Nanobody variants against a UBP-type domain

The surface that this nanobody covers on its target, a UBP-type domain-containing protein, is made mostly of loops, with a few residues from strands and a helix. It combines exposed aromatic side chains with a polar, largely acidic patch. Every structure and outcome here is computed, and none rests on a binding measurement.

Target sequence, which may be one domain of the protein: MAGVGDWKHIKKAECPHIADLKEDTTSEKDACEVCGFNEDLRICLTCGKVFCCESHNAHNTEHFKSSDHPFVKPHKCDYNWLWCYKCNAFLEF

Starting nanobody: QVQLQESGGGLVQPGGSLRLSCAASGFTISYSTLSWVRQAPGEGREWVSSIIVYKGNIYYADSVKGRFTIARDNVKNTLYLLMDSLKSDDTAVYYCAKYDKSYKSPGGYTYWGQGTQVTVSS

Predicted structure:
Amino acid sequence: MAGVGDWKHIKKAECPHIADLKEDTTSEKDACEVCGFNEDLRICLTCGKVFCCESHNAHNTEHFKSSDHPFVKPHKCDYNWLWCYKCNAFLEF
Amino acid sequence: QVQLQESGGGLVQPGGSLRLSCAASGFTISYSTLSWVRQAPGEGREWVSSIIVYKGNIYYADSVKGRFTIARDNVKNTLYLLMDSLKSDDTAVYYCAKYDKSYKSPGGYTYWGQGTQVTVSS
């Protein structure tokens, strides 16, 4: 038994931070803008900057702490989710 | 053969303390990112805390900051979660999780323990 597969999700209407979300945000960058790591990237959906995640140096989370931009999603990969740091939850589409 | 085994859960009163352990085997925690994740009855999984062991970076969910402390013992290859000032909202199964880059799940955590139950009741 691999444990429970479901993560906490909330609806966008329930997220009090939704005004900072720019869902159409894109970037041509293919590496973390701080350290150059090029796997498991996250894009900030407020400013469009691209970062590594907790698998490396967690520059995504450091960006949240310094900027207060609450939203990230996976960047340049074939899966998709939307995370709100302030709600500690994924957003439903 | 990556395996994670949580222990140390139990029944405590509000304001109480517990120490959870996560014994790791099949890898050395020194170069891993490890996390605690919890799941309350009828709810989805909720991230609690992470450590990038090599770098020493430690992160907490806002709901546990100041009350929980993540720690590790590289010699015992074990991760800990020290929980103080426990509240009824902390009642959950607590999982230890390891990142694996060949993932399709949220947060990148592919290896999970079986969990340990923490129950905070008056």

Numbering runs sequentially along each chain and follows no antibody scheme. In the starting model, target Trp7 lies against binder Val37, Arg45, Pro106, Tyr109 and Trp112. Binder Thr33, Ile52 and Tyr99 meet the target loop running from Glu54 to Ala58, and binder Tyr59 reaches the adjoining helix. Each variant is compared with the parent sequence, meaning the best design up to that point.

With arginine in place of Thr110 in CDR3, predicted binding is improved. The threonine has no lasting contact, while the arginine just grazes target Met1, and binder Lys104 now rests against target Tyr79. These small changes do not clearly explain the gain. Arg110 is carried forward.

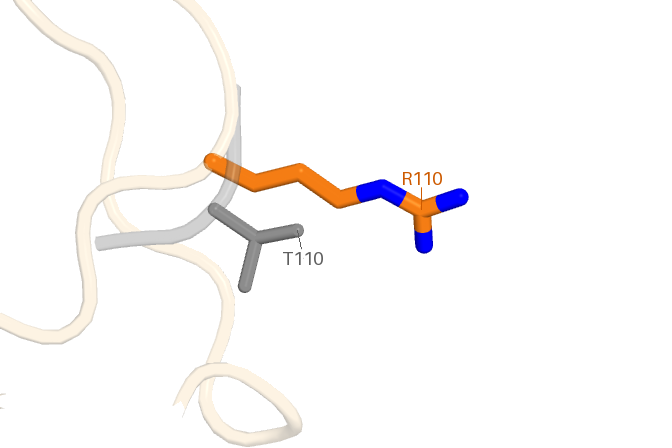
Arginine in place of Thr110, with the old side chain gray and the new one orange; target residues, blue in other close-ups, are too distant to draw. Dashes in these pictures mark polar contacts in a single prediction; only those that persist from model to model count as bonds in the text.

Threonine in place of Tyr54 in CDR2, together with phenylalanine in place of Pro106 in CDR3, makes predicted binding stronger. Where the tyrosine has no stable partner, Thr54 touches target His56 and hydrogen bonds to its backbone and to target Asn57. Position 106 moves from target Trp81, Trp83 and Phe90 to Gly5 and Trp7. Binder Ile52 also reaches target Ala58, and binder Tyr99 adds a contact with target Glu54 and a hydrogen bond to Arg42. This variant alone cannot divide the credit, and both substitutions join the parent sequence.

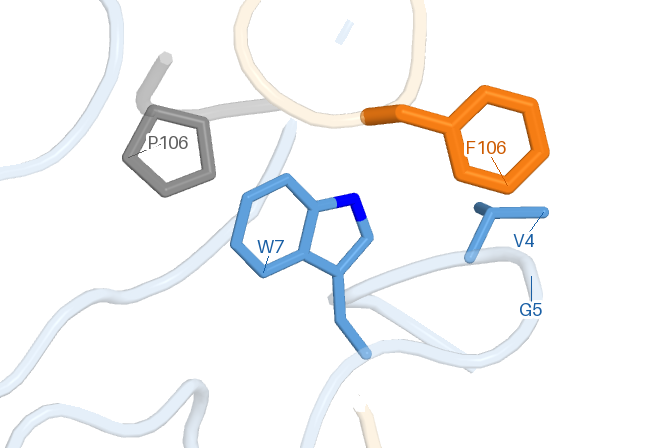
Phenylalanine in place of Pro106 near target Val4, Gly5 and Trp7, with the old binder laid onto the new pose.

Leucine in place of Tyr59 in CDR2 reduces predicted binding. The tyrosine lies across target Ala58, Thr61, Glu62 and Lys65 and hydrogen bonds to Glu62. Leucine keeps only Thr61, probably because it lacks the ring's reach and the hydroxyl, and binder Phe106 loses target Trp7. Tyr59 stays.

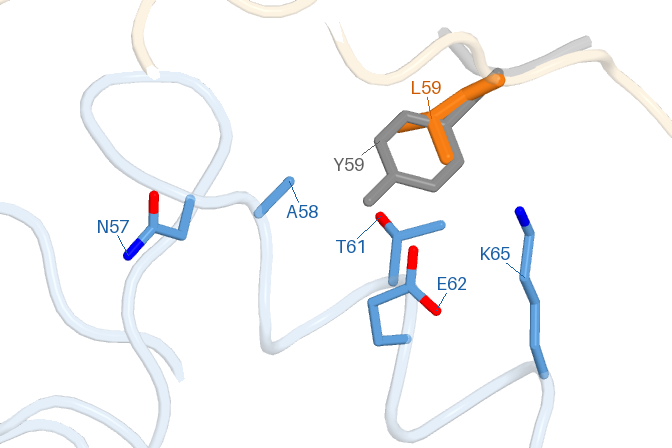
Leucine in place of Tyr59, beside target Ala58, Thr61, Glu62 and Lys65.

With isoleucine in place of Tyr59, predicted binding is much weaker. Again only target Thr61 remains in contact, and binder Tyr99 loses its bond to target Arg42. A branched aliphatic side chain seems a poor match for this helix face, so the parent sequence stands.

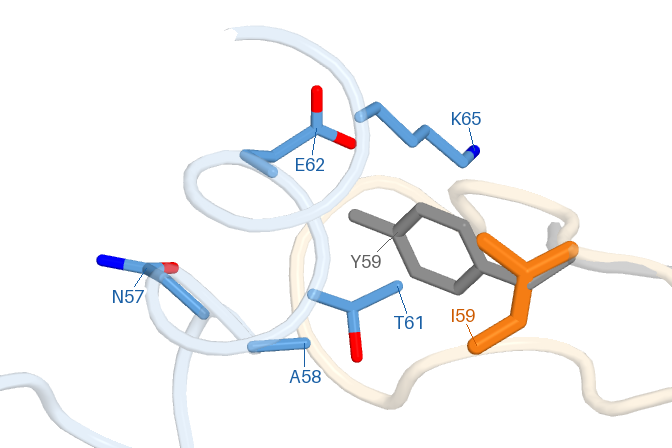
Isoleucine in place of Tyr59, beside target Ala58, Thr61, Glu62 and Lys65.

Asparagine in place of Tyr99 and methionine in place of Tyr109, both in CDR3, greatly reduce predicted binding. In the parent sequence, Tyr99 hydrogen bonds to target Asp40 and Arg42 and leans on Glu54 and Ser55, while Tyr109 meets target Trp7. The variant cannot be placed reliably on the target, and either lost ring could be responsible. Both tyrosines are retained.

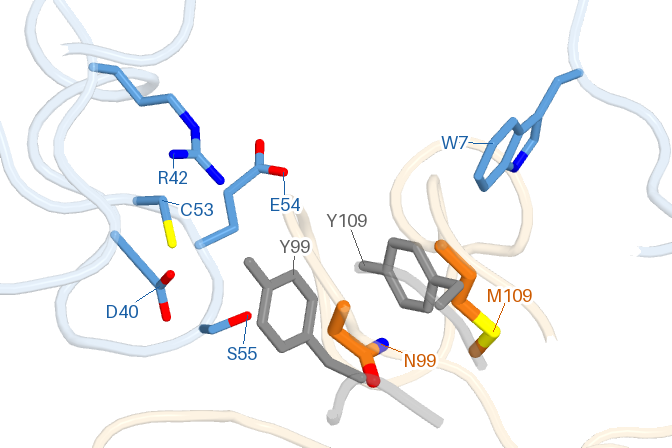
Asparagine in place of Tyr99 and methionine in place of Tyr109, with target Trp7, Asp40, Arg42, Glu54 and Ser55.

For asparagine in place of Thr33 in CDR1, predicted binding is far weaker. Asparagine keeps the hydrogen bond to the backbone of target Glu54 and adds one to that of His56, but gives up threonine's packing against Glu54. Binder Thr54 also loses its packing with target His56, and binder Tyr99 its bond to target Arg42. Close fit appears to matter more here than an extra hydrogen bond. Thr33 stays.

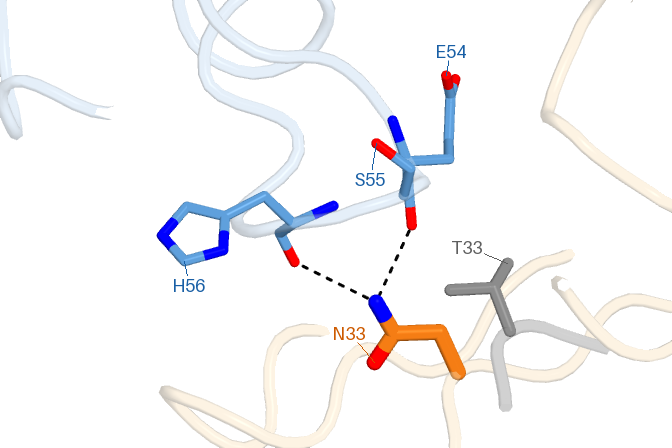
Asparagine in place of Thr33, next to target Glu54, Ser55 and His56.

Threonine in place of Ile52 in CDR2 sharply reduces predicted binding. Isoleucine sits against target Glu54 and Ala58, and a smaller, more polar residue may fill that space poorly, though the variant's modelled complex is too uncertain to confirm this. The substitution is dropped.

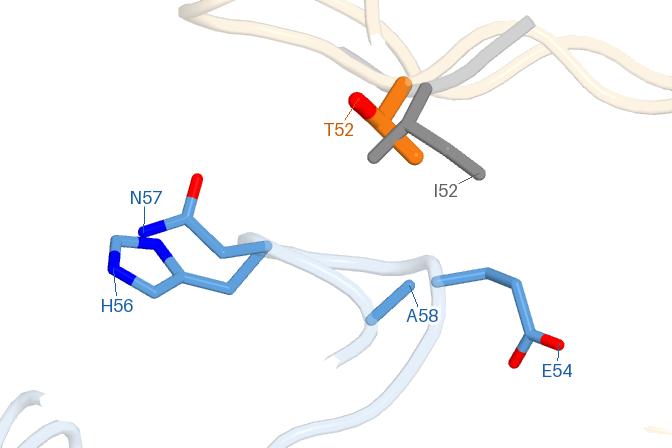
Threonine in place of Ile52, with target Glu54, His56, Asn57 and Ala58.

Isoleucine in place of Phe106 leaves predicted binding essentially unchanged. The side chain exchanges target Gly5 and Trp7 for Trp81 and Phe90, which suggests that either hydrophobic patch will serve. Binder Thr33 loses its packing with target Glu54, and binder Tyr99 its bonds to target Asp40 and Arg42, so losing the Arg42 bond is unlikely by itself to explain the earlier declines. The parent sequence keeps Phe106.

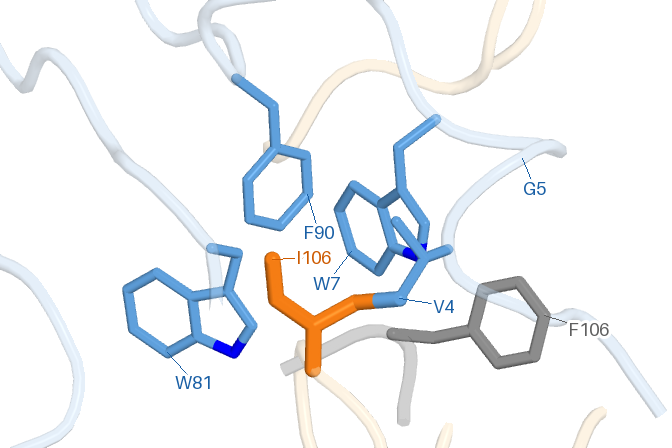
Isoleucine in place of Phe106, among target Val4, Gly5, Trp7, Trp81 and Phe90.

With tryptophan in place of the binder's Asn57 in CDR2, predicted binding is much weaker. The asparagine only brushes target Asn57 and Glu62. A bulky indole might crowd this edge of the interface, but no dependable model of the complex emerges to show it. The asparagine remains.

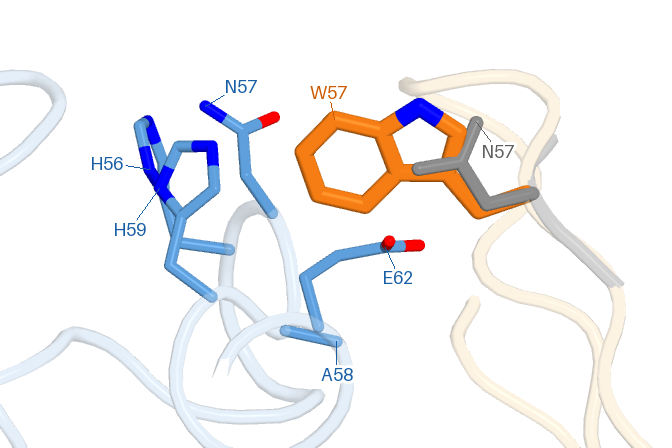
Tryptophan in place of binder Asn57, laid onto the earlier pose beside target His56 to His59 and Glu62.

Threonine in place of Tyr99 greatly reduces predicted binding. The variant's placement is uncertain, but threonine is presumably too short to span target Asp40, Glu54 and Ser55 as tyrosine does. Replacing Tyr99 is therefore costly even with Tyr109 intact, and the parent sequence stands.

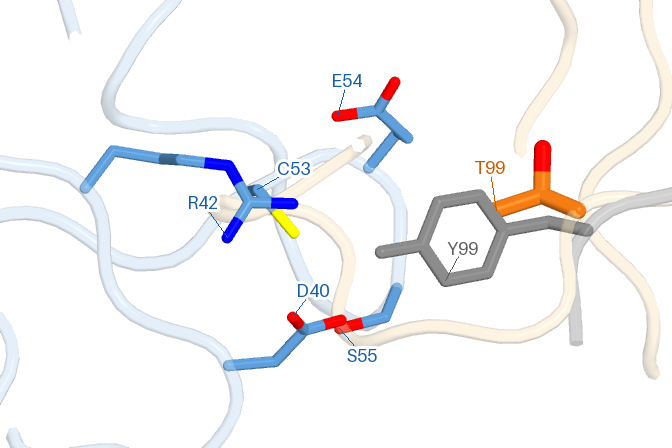
Threonine in place of Tyr99, laid onto the earlier pose near target Asp40, Arg42, Glu54 and Ser55.

Aspartate in place of Tyr31 in CDR1 improves predicted binding. Neither residue touches the target consistently, so the contacts do not explain the result. Asp31 enters the parent sequence.

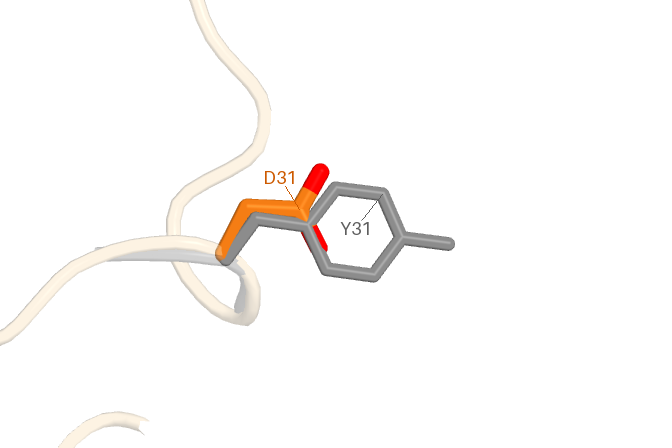
Aspartate in place of Tyr31, with no target residue near enough to draw.

With tyrosine in place of Thr54, a return to the starting residue, predicted binding is far weaker. Tyrosine hydrogen bonds to the backbone of target Ser55 and His56, and binder Trp112 picks up target Ala2. However, threonine's packing against target His56 and its bond to target Asn57 are gone. This variant isolates position 54 and suggests that a compact hydroxyl side chain fits the loop better. Thr54 is kept.

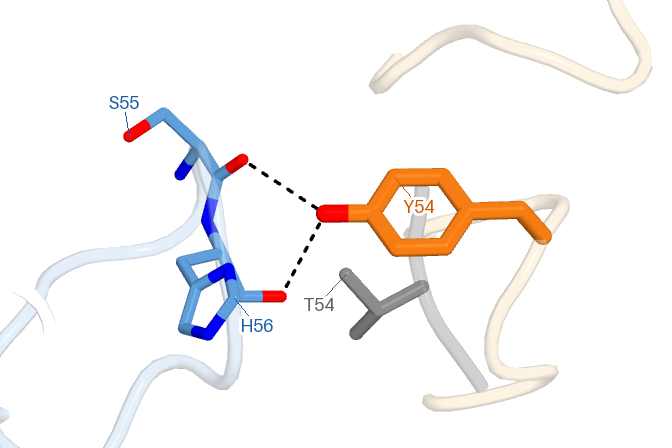
Tyrosine in place of Thr54 beside target Ser55 and His56, with the old binder laid onto the new pose.

Tyrosine in place of Ile52 greatly weakens predicted binding. It still touches target Glu54 and Ala58 and adds a hydrogen bond to Thr61, yet binder Thr33, Thr54 and Tyr59 lose their packing with target Glu54, His56 and Ala58, respectively. The larger ring probably pushes its neighbors off the loop. Ile52 stays.

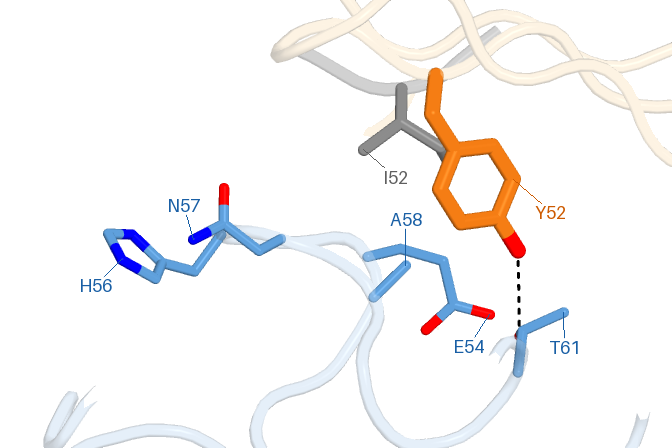
Tyrosine in place of Ile52, with target Glu54, His56, Asn57, Ala58 and Thr61.

Phenylalanine in place of Tyr59, combined with proline in place of Phe106, leaves predicted binding much reduced. Lacking the hydroxyl, Phe59 keeps target Ala58, Thr61 and Lys65 but loses Glu62. Phe106 lies against target Val4 in the current parent's model, and proline adds target Trp81 and Phe90 to that contact. Binder Trp112 gains target Ala2, while binder Thr54 loses target His56 and Asn57. The cost cannot be assigned to either substitution, and neither is kept.

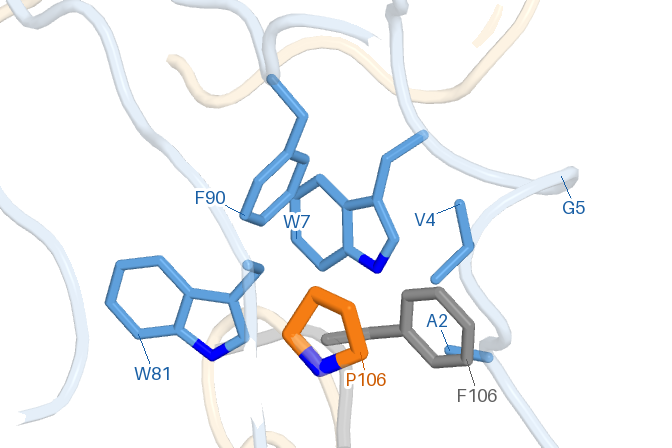
Proline in place of Phe106, among target Ala2, Val4, Gly5, Trp7, Trp81 and Phe90.

With valine in place of Lys104 in CDR3, predicted binding is about the same. Both residues rest against target Tyr79, so that contact apparently needs no positive charge. Lys104 remains.

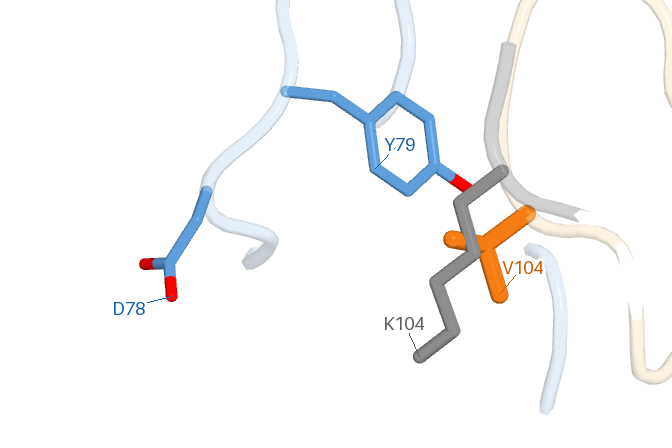
Valine in place of Lys104, beside target Asp78 and Tyr79.

Isoleucine in place of Lys104 makes no appreciable difference to predicted binding. Its contact shifts from target Tyr79 to Trp81, seemingly an even trade between aromatic partners. It is not carried forward.

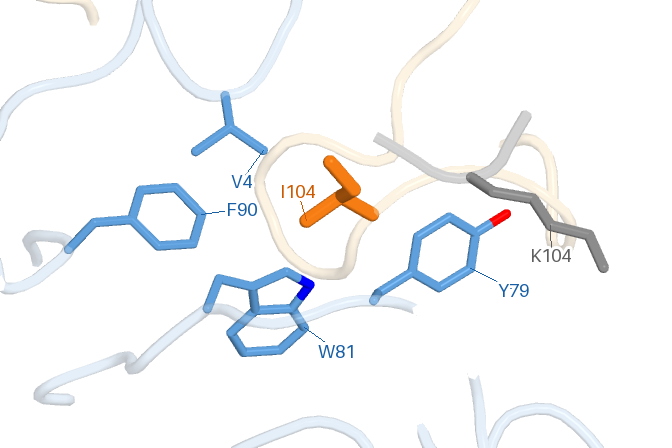
Isoleucine in place of Lys104 near target Val4, Tyr79, Trp81 and Phe90, with the old binder laid onto the new pose.

For tyrosine in place of Lys104, predicted binding is effectively unchanged. The ring meets target Asp40, binder Ser105 takes over target Tyr79, and binder Phe106 leaves target Val4. This stretch of CDR3 appears able to rearrange at little cost, and the parent sequence keeps its lysine.

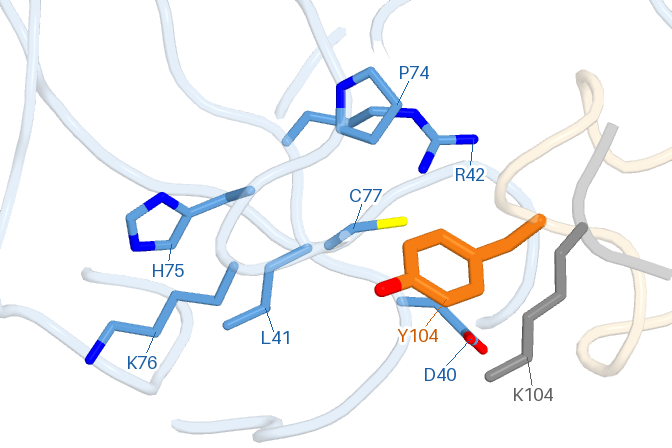
Tyrosine in place of Lys104, with target Asp40 to Arg42 and Pro74 to Cys77.

The best design overall carries Asp31, Thr54, Phe106 and Arg110. Its predicted binding is far stronger than that of the starting nanobody, and its confidently modelled interface also includes a salt bridge between binder Lys101 and target Glu39.

Final nanobody: QVQLQESGGGLVQPGGSLRLSCAASGFTISDSTLSWVRQAPGEGREWVSSIIVTKGNIYYADSVKGRFTIARDNVKNTLYLLMDSLKSDDTAVYYCAKYDKSYKSFGGYRYWGQGTQVTVSS

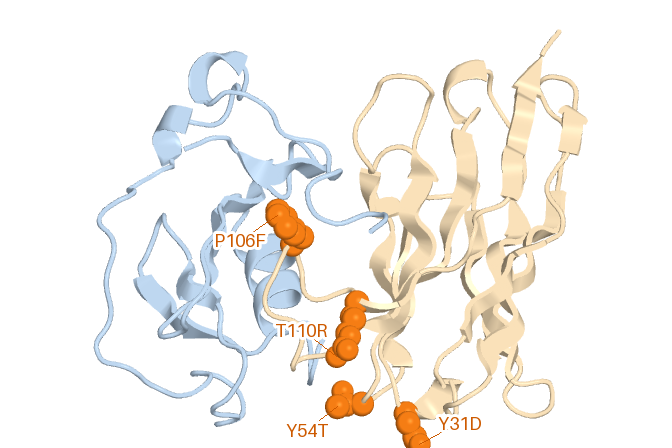
The final complex, with the target pale blue, the binder pale orange and the side chains that differ from the start as orange spheres.

The predictions favor a binder that fits closely around the target loop from Glu54 to Ala58: compact threonines at binder positions 33 and 54, a medium-sized hydrophobic isoleucine at 52, and tyrosines at 59 and 99 that pair broad packing with hydrogen bonds to target Glu62 and Asp40. Binder Val37, Arg45, Tyr109 and Trp112 surround target Trp7, although none is tested alone. Position 106 accepts phenylalanine or isoleucine, position 104 tolerates varied side chains, and Asp31 and Arg110 are favored with little or no direct contact. The predictions disfavor aliphatic residues at 59, short polar residues at 52 or 99, asparagine at 33, and large aromatic rings at 52, 54 or 57. Along this target loop, an added hydrogen bond does not appear to make up for lost packing.